Side-chain edits in a minibinder against a Roadblock/LC7 domain protein

The target, a Roadblock/LC7 domain protein from unclassified Methanomassiliicoccales, is represented by this sequence: MQDVAKLNNVVVKLSKMDSVVNVYASSRAGVFALGAAPKMTDRAMISAITSMMLGAAEQIGREMGDELNHVTLHLNDSCMVILGVGNKHLIGMVLDRSADPDKVAKEAISIIAQA

The starting design is a 65-residue minibinder: MTEEERERAYRHYLEFYRLTEEAYREWKEAARKGELPEEFAEEALAGFRRALRQIRAILEALERM

A model of the two together, with the target as the first chain:
């Protein structure tokens, strides 16, 4: 996904999924690009933090001889799914507490691949 | 940090700089074409310029080691 218009379309489509509260896209350099960051957060800071988390998780996958699928954060009242999009971007998704993050990630990866 | 580790880090951040610059150019072109809401475009472009400065500072620090 290297086309900005395609990235925007993906973010819009993901935001309509059940159990998805917020969706944003950032560069892998931690630049907030578009979408809706988690409520009451600094979207520049969240973008920087999630880019660092994704990079670290990808390195762990490489060390294990594997490939990262996604990152999930389980918070008390919600969770987040973080996905790489090509070699330059990422998508962050905030899900409500009832969500199945692995199912959401699988559907999101499918949507990203079709764009 | 060993010399080998420093050179490996330098190559990593140089590639990261190049990829970030490519993304910046793509976002700048999309903004020029009016393909993004203006509020996102202005913030993203400023963010990319800031990120490129930060990566360059890392590259310069690695050069001084």
């Amino acid at each position: 996904m290297q086309d900005v218009a395609k990235l925007n379309n993906v973010v819009v489509k993901l935001s309509k999924m059940d159990s998805v509260v917020n969706v944003y896209a950032s560069s892998r350099a931690g630049v907030f690009a578009l979408g809706a960051a988690p409520k009451m957060t600094d979207r520049a800071m969240i973008s920087a933090i999630t880019s660092m988390m994704l990079g670290a998780a990808e390195q762990i996958g490489r060390e294990m001889g594997d490939e990262l699928n996604h990152v999930t954060l389980h918070l008390n009242d919600s969770c987040m799914v973080i996905l790489g999009v090509g070699n330059k971007h990422l998508i962050g998704m905030v899900l409500d507490r009832s969500a199945d993050p692995d199912k959401v990630a699988k559907e999101a990866i499918s949507i990203i691949a079709q764009a | 940090m060993t010399e080998e580790e420093r050179e490996r880090a330098y190559r990593h951040y140089l590639e990261f700089y190049r990829l970030t610059e490519e993304a910046y150019r793509e976002w700048k072109e999309a903004a020029r074409k009016g393909e993004l809401p203006e509020e996102f475009a202005e913030e993203a472009l400023a963010g990319f310029r800031r990120a490129l400065r930060q990566i360059r500072a890392i590259l310069e620090a690695l050069e001084r080691m």

The site on the target combines helical residues (V4, A5, R43), strand residues (S27, V31 to L34, K88, H89) and loop residues (R28, A29, G35, N87). The binder meets it with two helices and their connecting loop. In helix 1, F16 and T20 lie against target A29, while L19, E22, A23 and E26 surround target K88, and W27 and A30 touch target V4. In helix 2, F40 covers target F32, L34 and G35, E43 pairs with target R43, and F48 rests on target S27 and V31.

All structures and binding effects described here are computed, and only experiment could confirm them. Each variant is built on the current lead, initially the starting design, and its edits are discarded unless it becomes the new lead. Residues belong to the binder unless identified as the target's.

(1) L36->V/F48->Y/A51->V versus the current lead: the predicted advantage in binding goes to the lead. In the loop, V36 still touches target V4, and in helix 2, Y48 keeps target S27 and V31. V51 presses on target V31, which alanine only grazed. Around target K88, L19 loses contact and E22 comes closer. The larger residue at 51 may shift the binder, but the edits cannot be separated here.

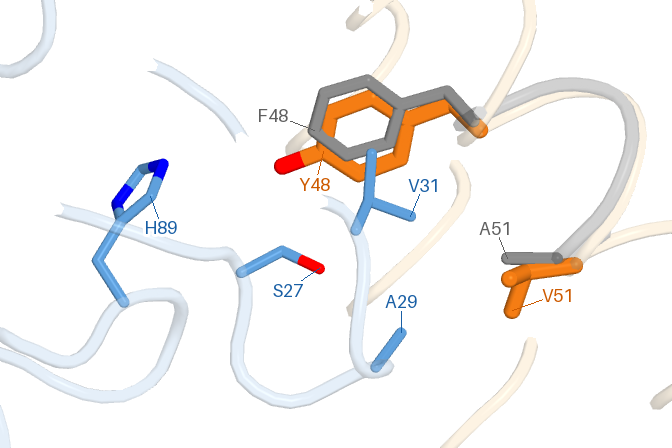
F48->Y and A51->V near target S27, A29, V31 and H89, with old side chains in gray, new ones in orange and target residues in blue. Throughout, dashed lines are the polar contacts of just the one model drawn; a bond that most other predictions lack is treated as absent in the text.

(2) According to the structural model, A30->R/L36->F/F48->M greatly decreases binding. The variant cannot be placed reliably, so its contacts are unknown. A30 and L36 both sat against target V4, and enlarging them together may crowd that spot, although the loss of the ring at 48 could also matter.

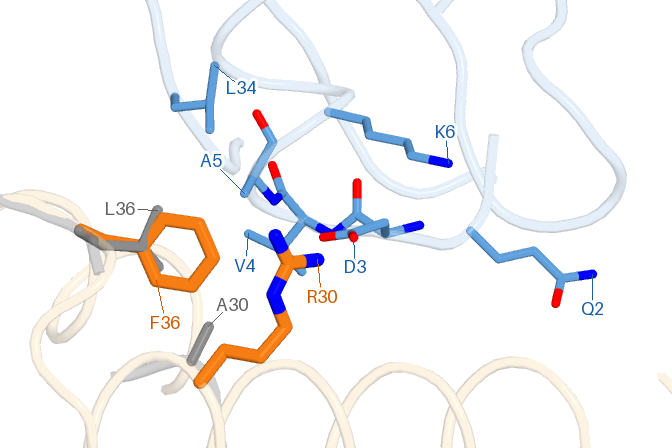
A30->R and L36->F near target D3, V4, A5 and L34, with the variant laid onto the earlier design's pose.

(3) When E26->K/E43->A/F48->Y is modeled, the complex is strongly destabilized, and no dependable binding arrangement emerges. The edits remove the glutamates that formed salt bridges with target K88 and R43, and put a positive charge where K88 met a negative one. Lost charge complementarity is a plausible cause.

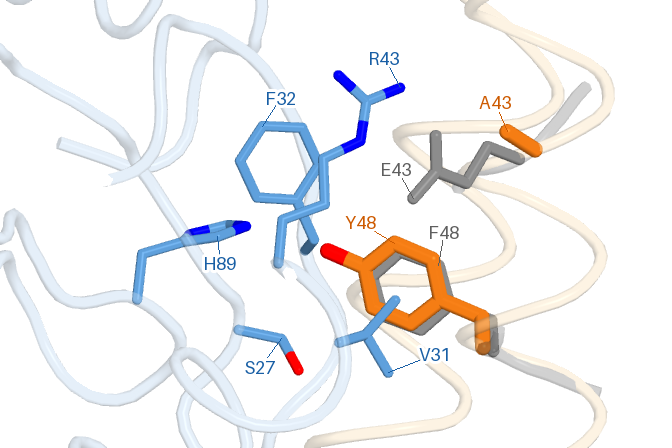
F48->Y and E43->A near target S27, V31, F32 and R43, with the variant superimposed on the earlier design's pose.

(4) F16->E is worth examining, as it leaves predicted binding about the same. The phenylalanine lay against target R28 and A29, which the glutamate only brushes. Either that contact contributes little, or a negative charge near the arginine makes up for it.

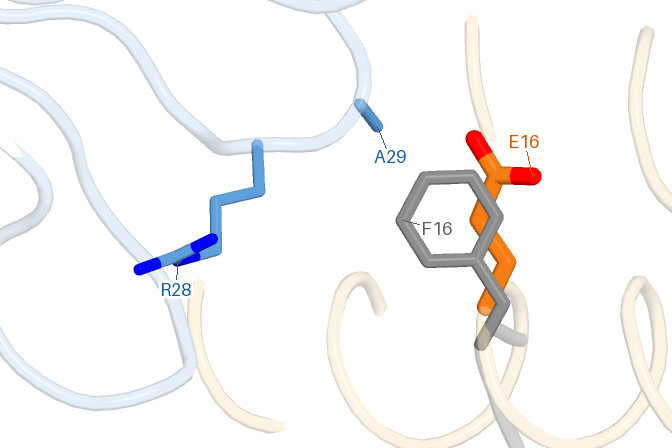
F16->E beside target R28 and A29.

(5) K33->R versus the current lead is a tie in predicted binding. This helix 1 position stays positively charged, and neither side chain holds a lasting contact with the target.

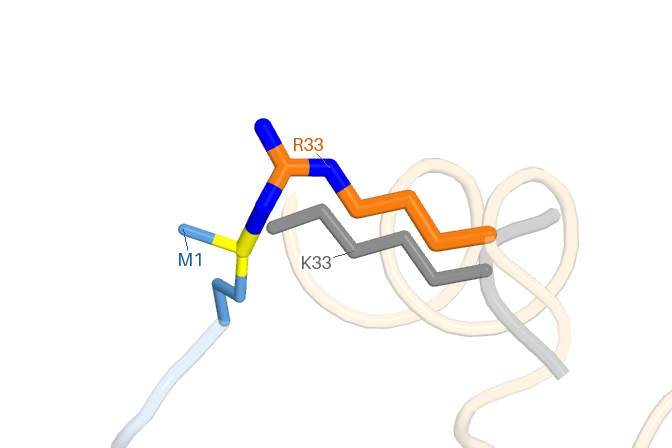
K33->R with target M1.

(6) According to the model, H12->Y leaves binding essentially unaffected. Histidine and tyrosine alike stay clear of the target at this point in helix 1, so the larger ring has nothing across the interface to engage.

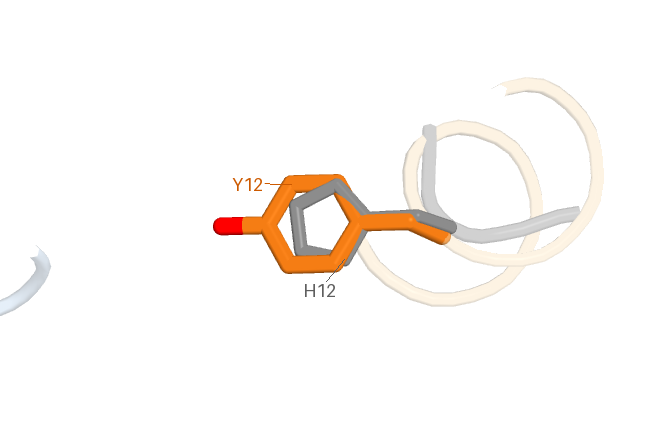
H12->Y, with no target residue close enough to be drawn.

(7) With L19->F/E26->I/F40->I, the modeled complex is strongly destabilized, and its geometry is too uncertain to read. The edits replace the leucine beside target K88, remove a salt bridge to that lysine, and take away the ring covering target F32, L34 and G35. Any of these could contribute.

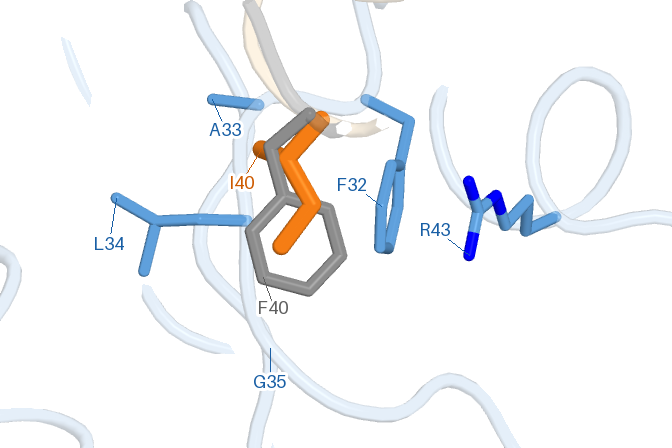
F40->I near target F32, L34, G35 and R43, with the variant laid onto the earlier design's pose.

(8) A9->L/W27->Y/L36->V merits attention because it greatly improves predicted binding, and it becomes the current lead. W27 touched target V4, A33 and L34 and hydrogen-bonded to target H89. The smaller Y27 stays against target A33 and bonds to its backbone instead. Position 36 moves from target V4 to L34, F40 gains target R43, and position 9 remains away from the interface. Two smaller side chains may let the binder settle against the strand, with the tyrosine hydroxyl satisfying an exposed backbone group. No edit is isolated, however, and L36->V also appeared in variant 1, which fared worse.

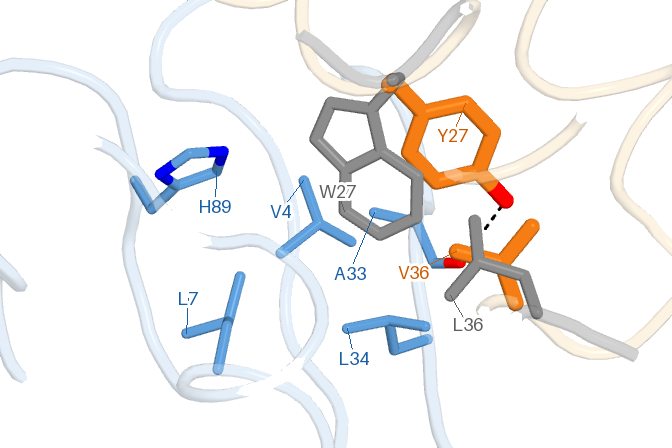
W27->Y and L36->V near target V4, A33, L34 and H89.

(9) A41->H versus the current lead: the predicted advantage goes to the variant, which becomes the lead. Neither residue at this helix 2 position steadily contacts the target. New contacts appear nearby, with Y27 reaching target V4, E35 reaching target A5, and F40 resting on target G35. The effect is presumably indirect, perhaps an adjustment of the loop and the start of helix 2.

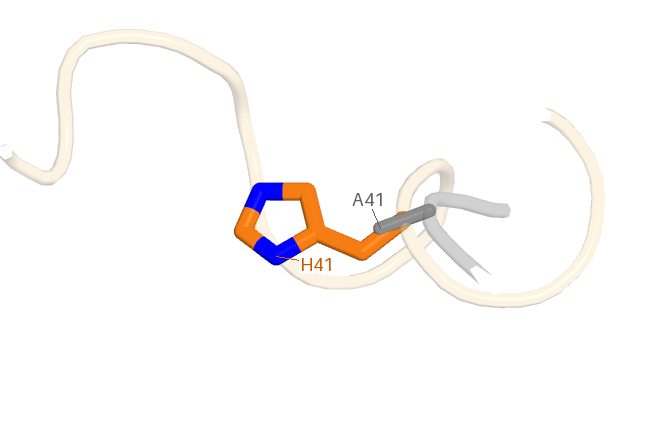
A41->H, with no target residue near enough to be drawn.

(10) According to the structural model, F40->W greatly decreases binding. Tryptophan retains target F32, L34 and R43 and forms a hydrogen bond to the backbone of target G35, while E43 loses its close fit against target R43. The contacts explain so large a loss only in part. The double ring may be too bulky, and the extra hydrogen bond does not appear to compensate.

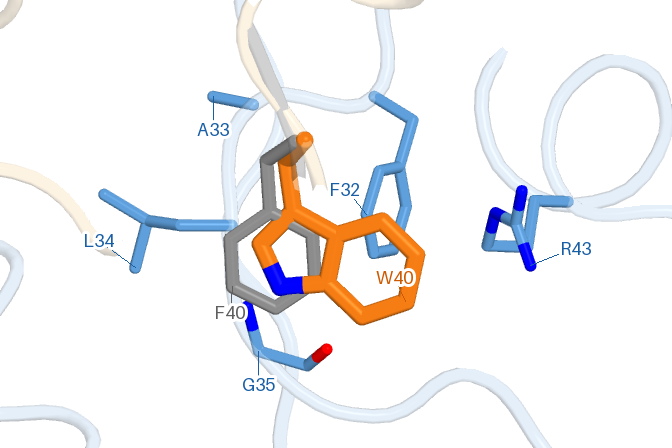
F40->W among target F32, A33, L34, G35 and R43.

(11) When F48->Y is modeled alone, the stability of the complex is about unchanged. Both rings rest on target S27 and V31, so the added hydroxyl seems to be tolerated without benefit. This suggests that variants 1 and 3 suffered from their other edits, although they were built on an earlier lead.

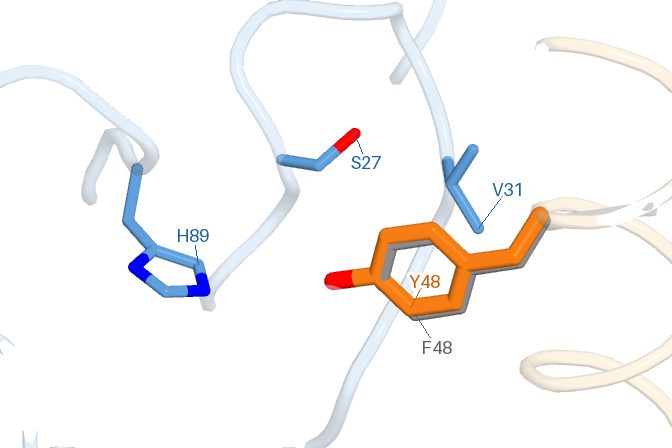
F48->Y near target S27, V31 and H89.

(12) E35->D is informative in that it hardly moves predicted binding. The shorter loop residue keeps both the negative charge and the contact with target A5, so the extra methylene of glutamate appears dispensable.

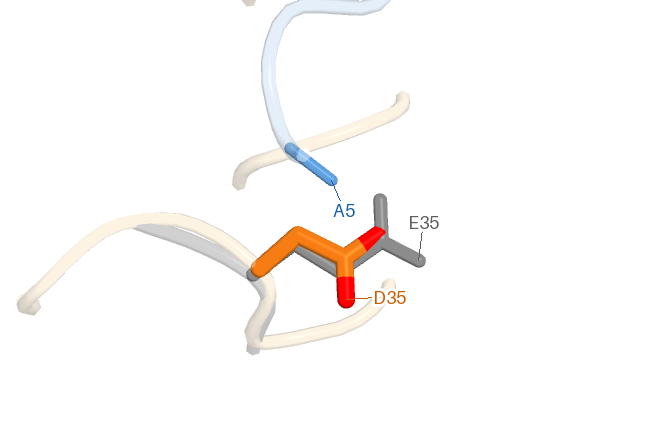
E35->D beside target A5.

(13) F40->V versus the current lead: predicted binding favors the lead. Valine keeps only target R43, giving up target F32, L34 and G35, and E43 again loses its close fit against the arginine. A short, branched side chain apparently cannot span the surface that the flat ring covers.

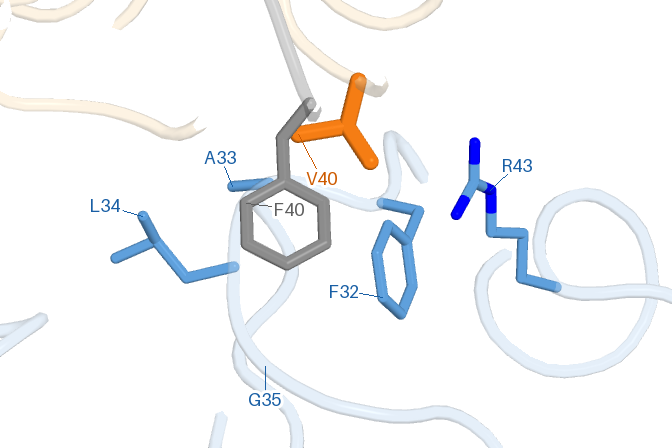
F40->V with target F32, A33, L34, G35 and R43.

(14) According to the model, F16->V/L19->F/A30->E greatly decreases binding. V16 loses target R28 and only grazes target A29, while F19 makes slighter contact with target N87 and K88 than leucine did. E30 still touches target V4 but brings a negative charge close to target D3, and P37 gains target N8. Since position 16 tolerated glutamate, charge repulsion at 30 and poor fit at 19 are the likelier causes, though neither is isolated.

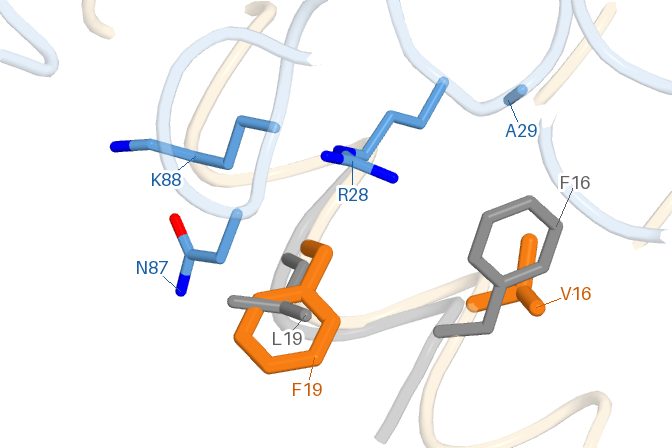
L19->F and F16->V near target R28, A29, N87 and K88.

(15) When E22->Y is modeled, the complex is destabilized. Tyrosine still lies along target K88, as the glutamate did, but cannot form its salt bridge. With the other contacts unchanged, the charge pairing is probably what this position contributes.

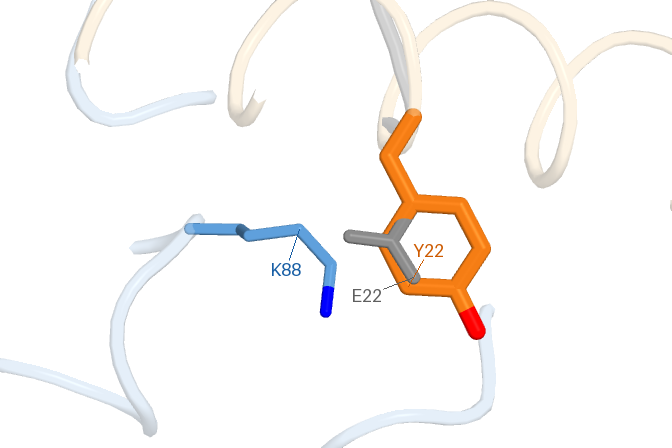
E22->Y beside target K88.

(16) A30->I is worth noting because it impairs predicted binding. Isoleucine touches target A5 as well as V4, and E26 also reaches target V4. In exchange, Y27 loses target V4 and E35 loses target A5. The larger side chain seems to displace its neighbors, which suggests that alanine already fills the available space.

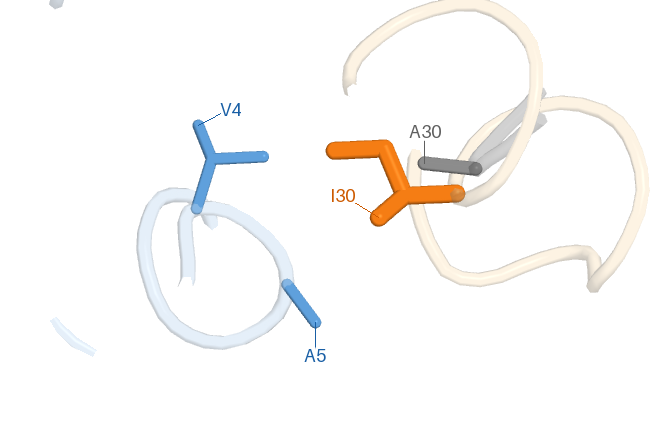
A30->I against target V4 and A5.

(17) L9->A/F16->S/H41->N versus the current lead: a large predicted advantage goes to the lead. S16 no longer reaches target R28 or A29, and positions 9 and 41 remain out of contact. V36 gains target V4, but F40 loses target L34 and G35, and E43 fits less closely against target R43. The loosening around F40 is consistent with indirect support from H41, although the other two edits may share responsibility.

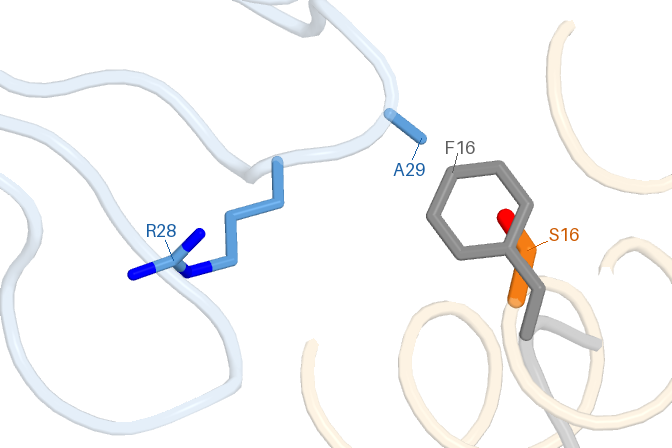
F16->S with target R28 and A29.

(18) According to the structural model, E22->M/A23->V/F40->L greatly decreases binding. M22 forfeits the salt bridge and only skims target K88, V23 touches target H89 in addition to K88, and L40 keeps only target L34. The losses at 22 and 40 echo variants 15 and 13 and may well add together. The effect of V23 is unresolved.

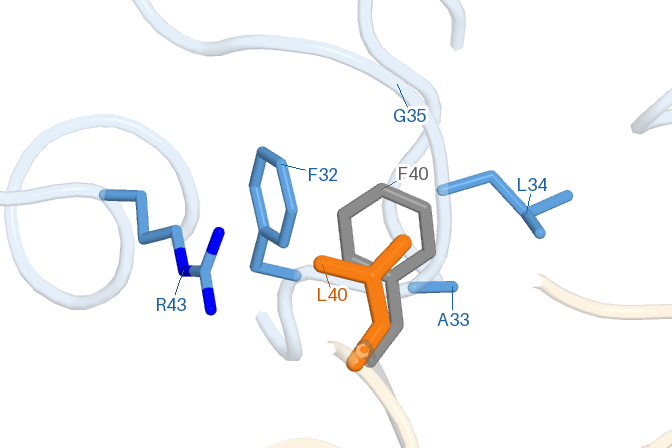
F40->L with target F32, A33, L34, G35 and R43.

The best design overall is variant 9, which carries A9->L/W27->Y/L36->V/A41->H. It is predicted to bind far better than the starting design, and its interface is modeled with confidence.

Its sequence is: MTEEERERLYRHYLEFYRLTEEAYREYKEAARKGEVPEEFHEEALAGFRRALRQIRAILEALERM

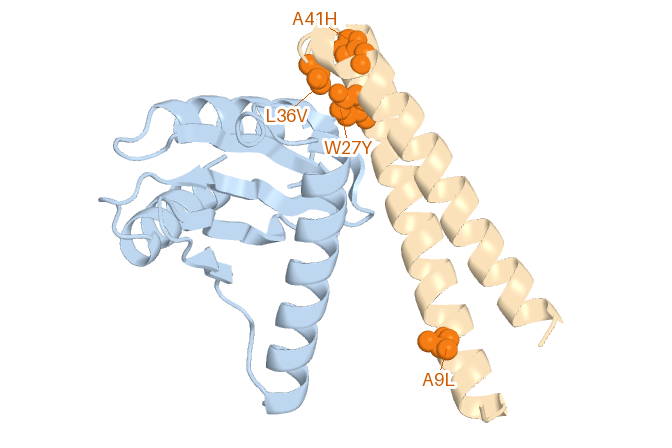
The whole final complex, with the target in pale blue, the binder in pale orange and the side chains that differ from the start as orange spheres.

For this target, the predictions favor phenylalanine at binder position 40, spanning target F32, L34, G35 and R43, over either tryptophan or valine. They favor glutamate at 22 against target K88. The glutamates at 26 and 43, paired with target K88 and R43, also look worth keeping, although they were changed only in combination. Near target V4 and the A33 to L34 strand, the preferred arrangement is alanine at 30, tyrosine at 27 bonding to the backbone, and valine at 36, the last two supported only as a set with L9. Histidine at 41 appears to help indirectly. Position 48 accepts phenylalanine or tyrosine, 35 accepts either acid, and 16 tolerates glutamate. The changes to avoid are added bulk at 30 or 40, a small side chain at 40, loss of the acidic partners of the target's basic residues and, more tentatively, a negative charge beside target D3.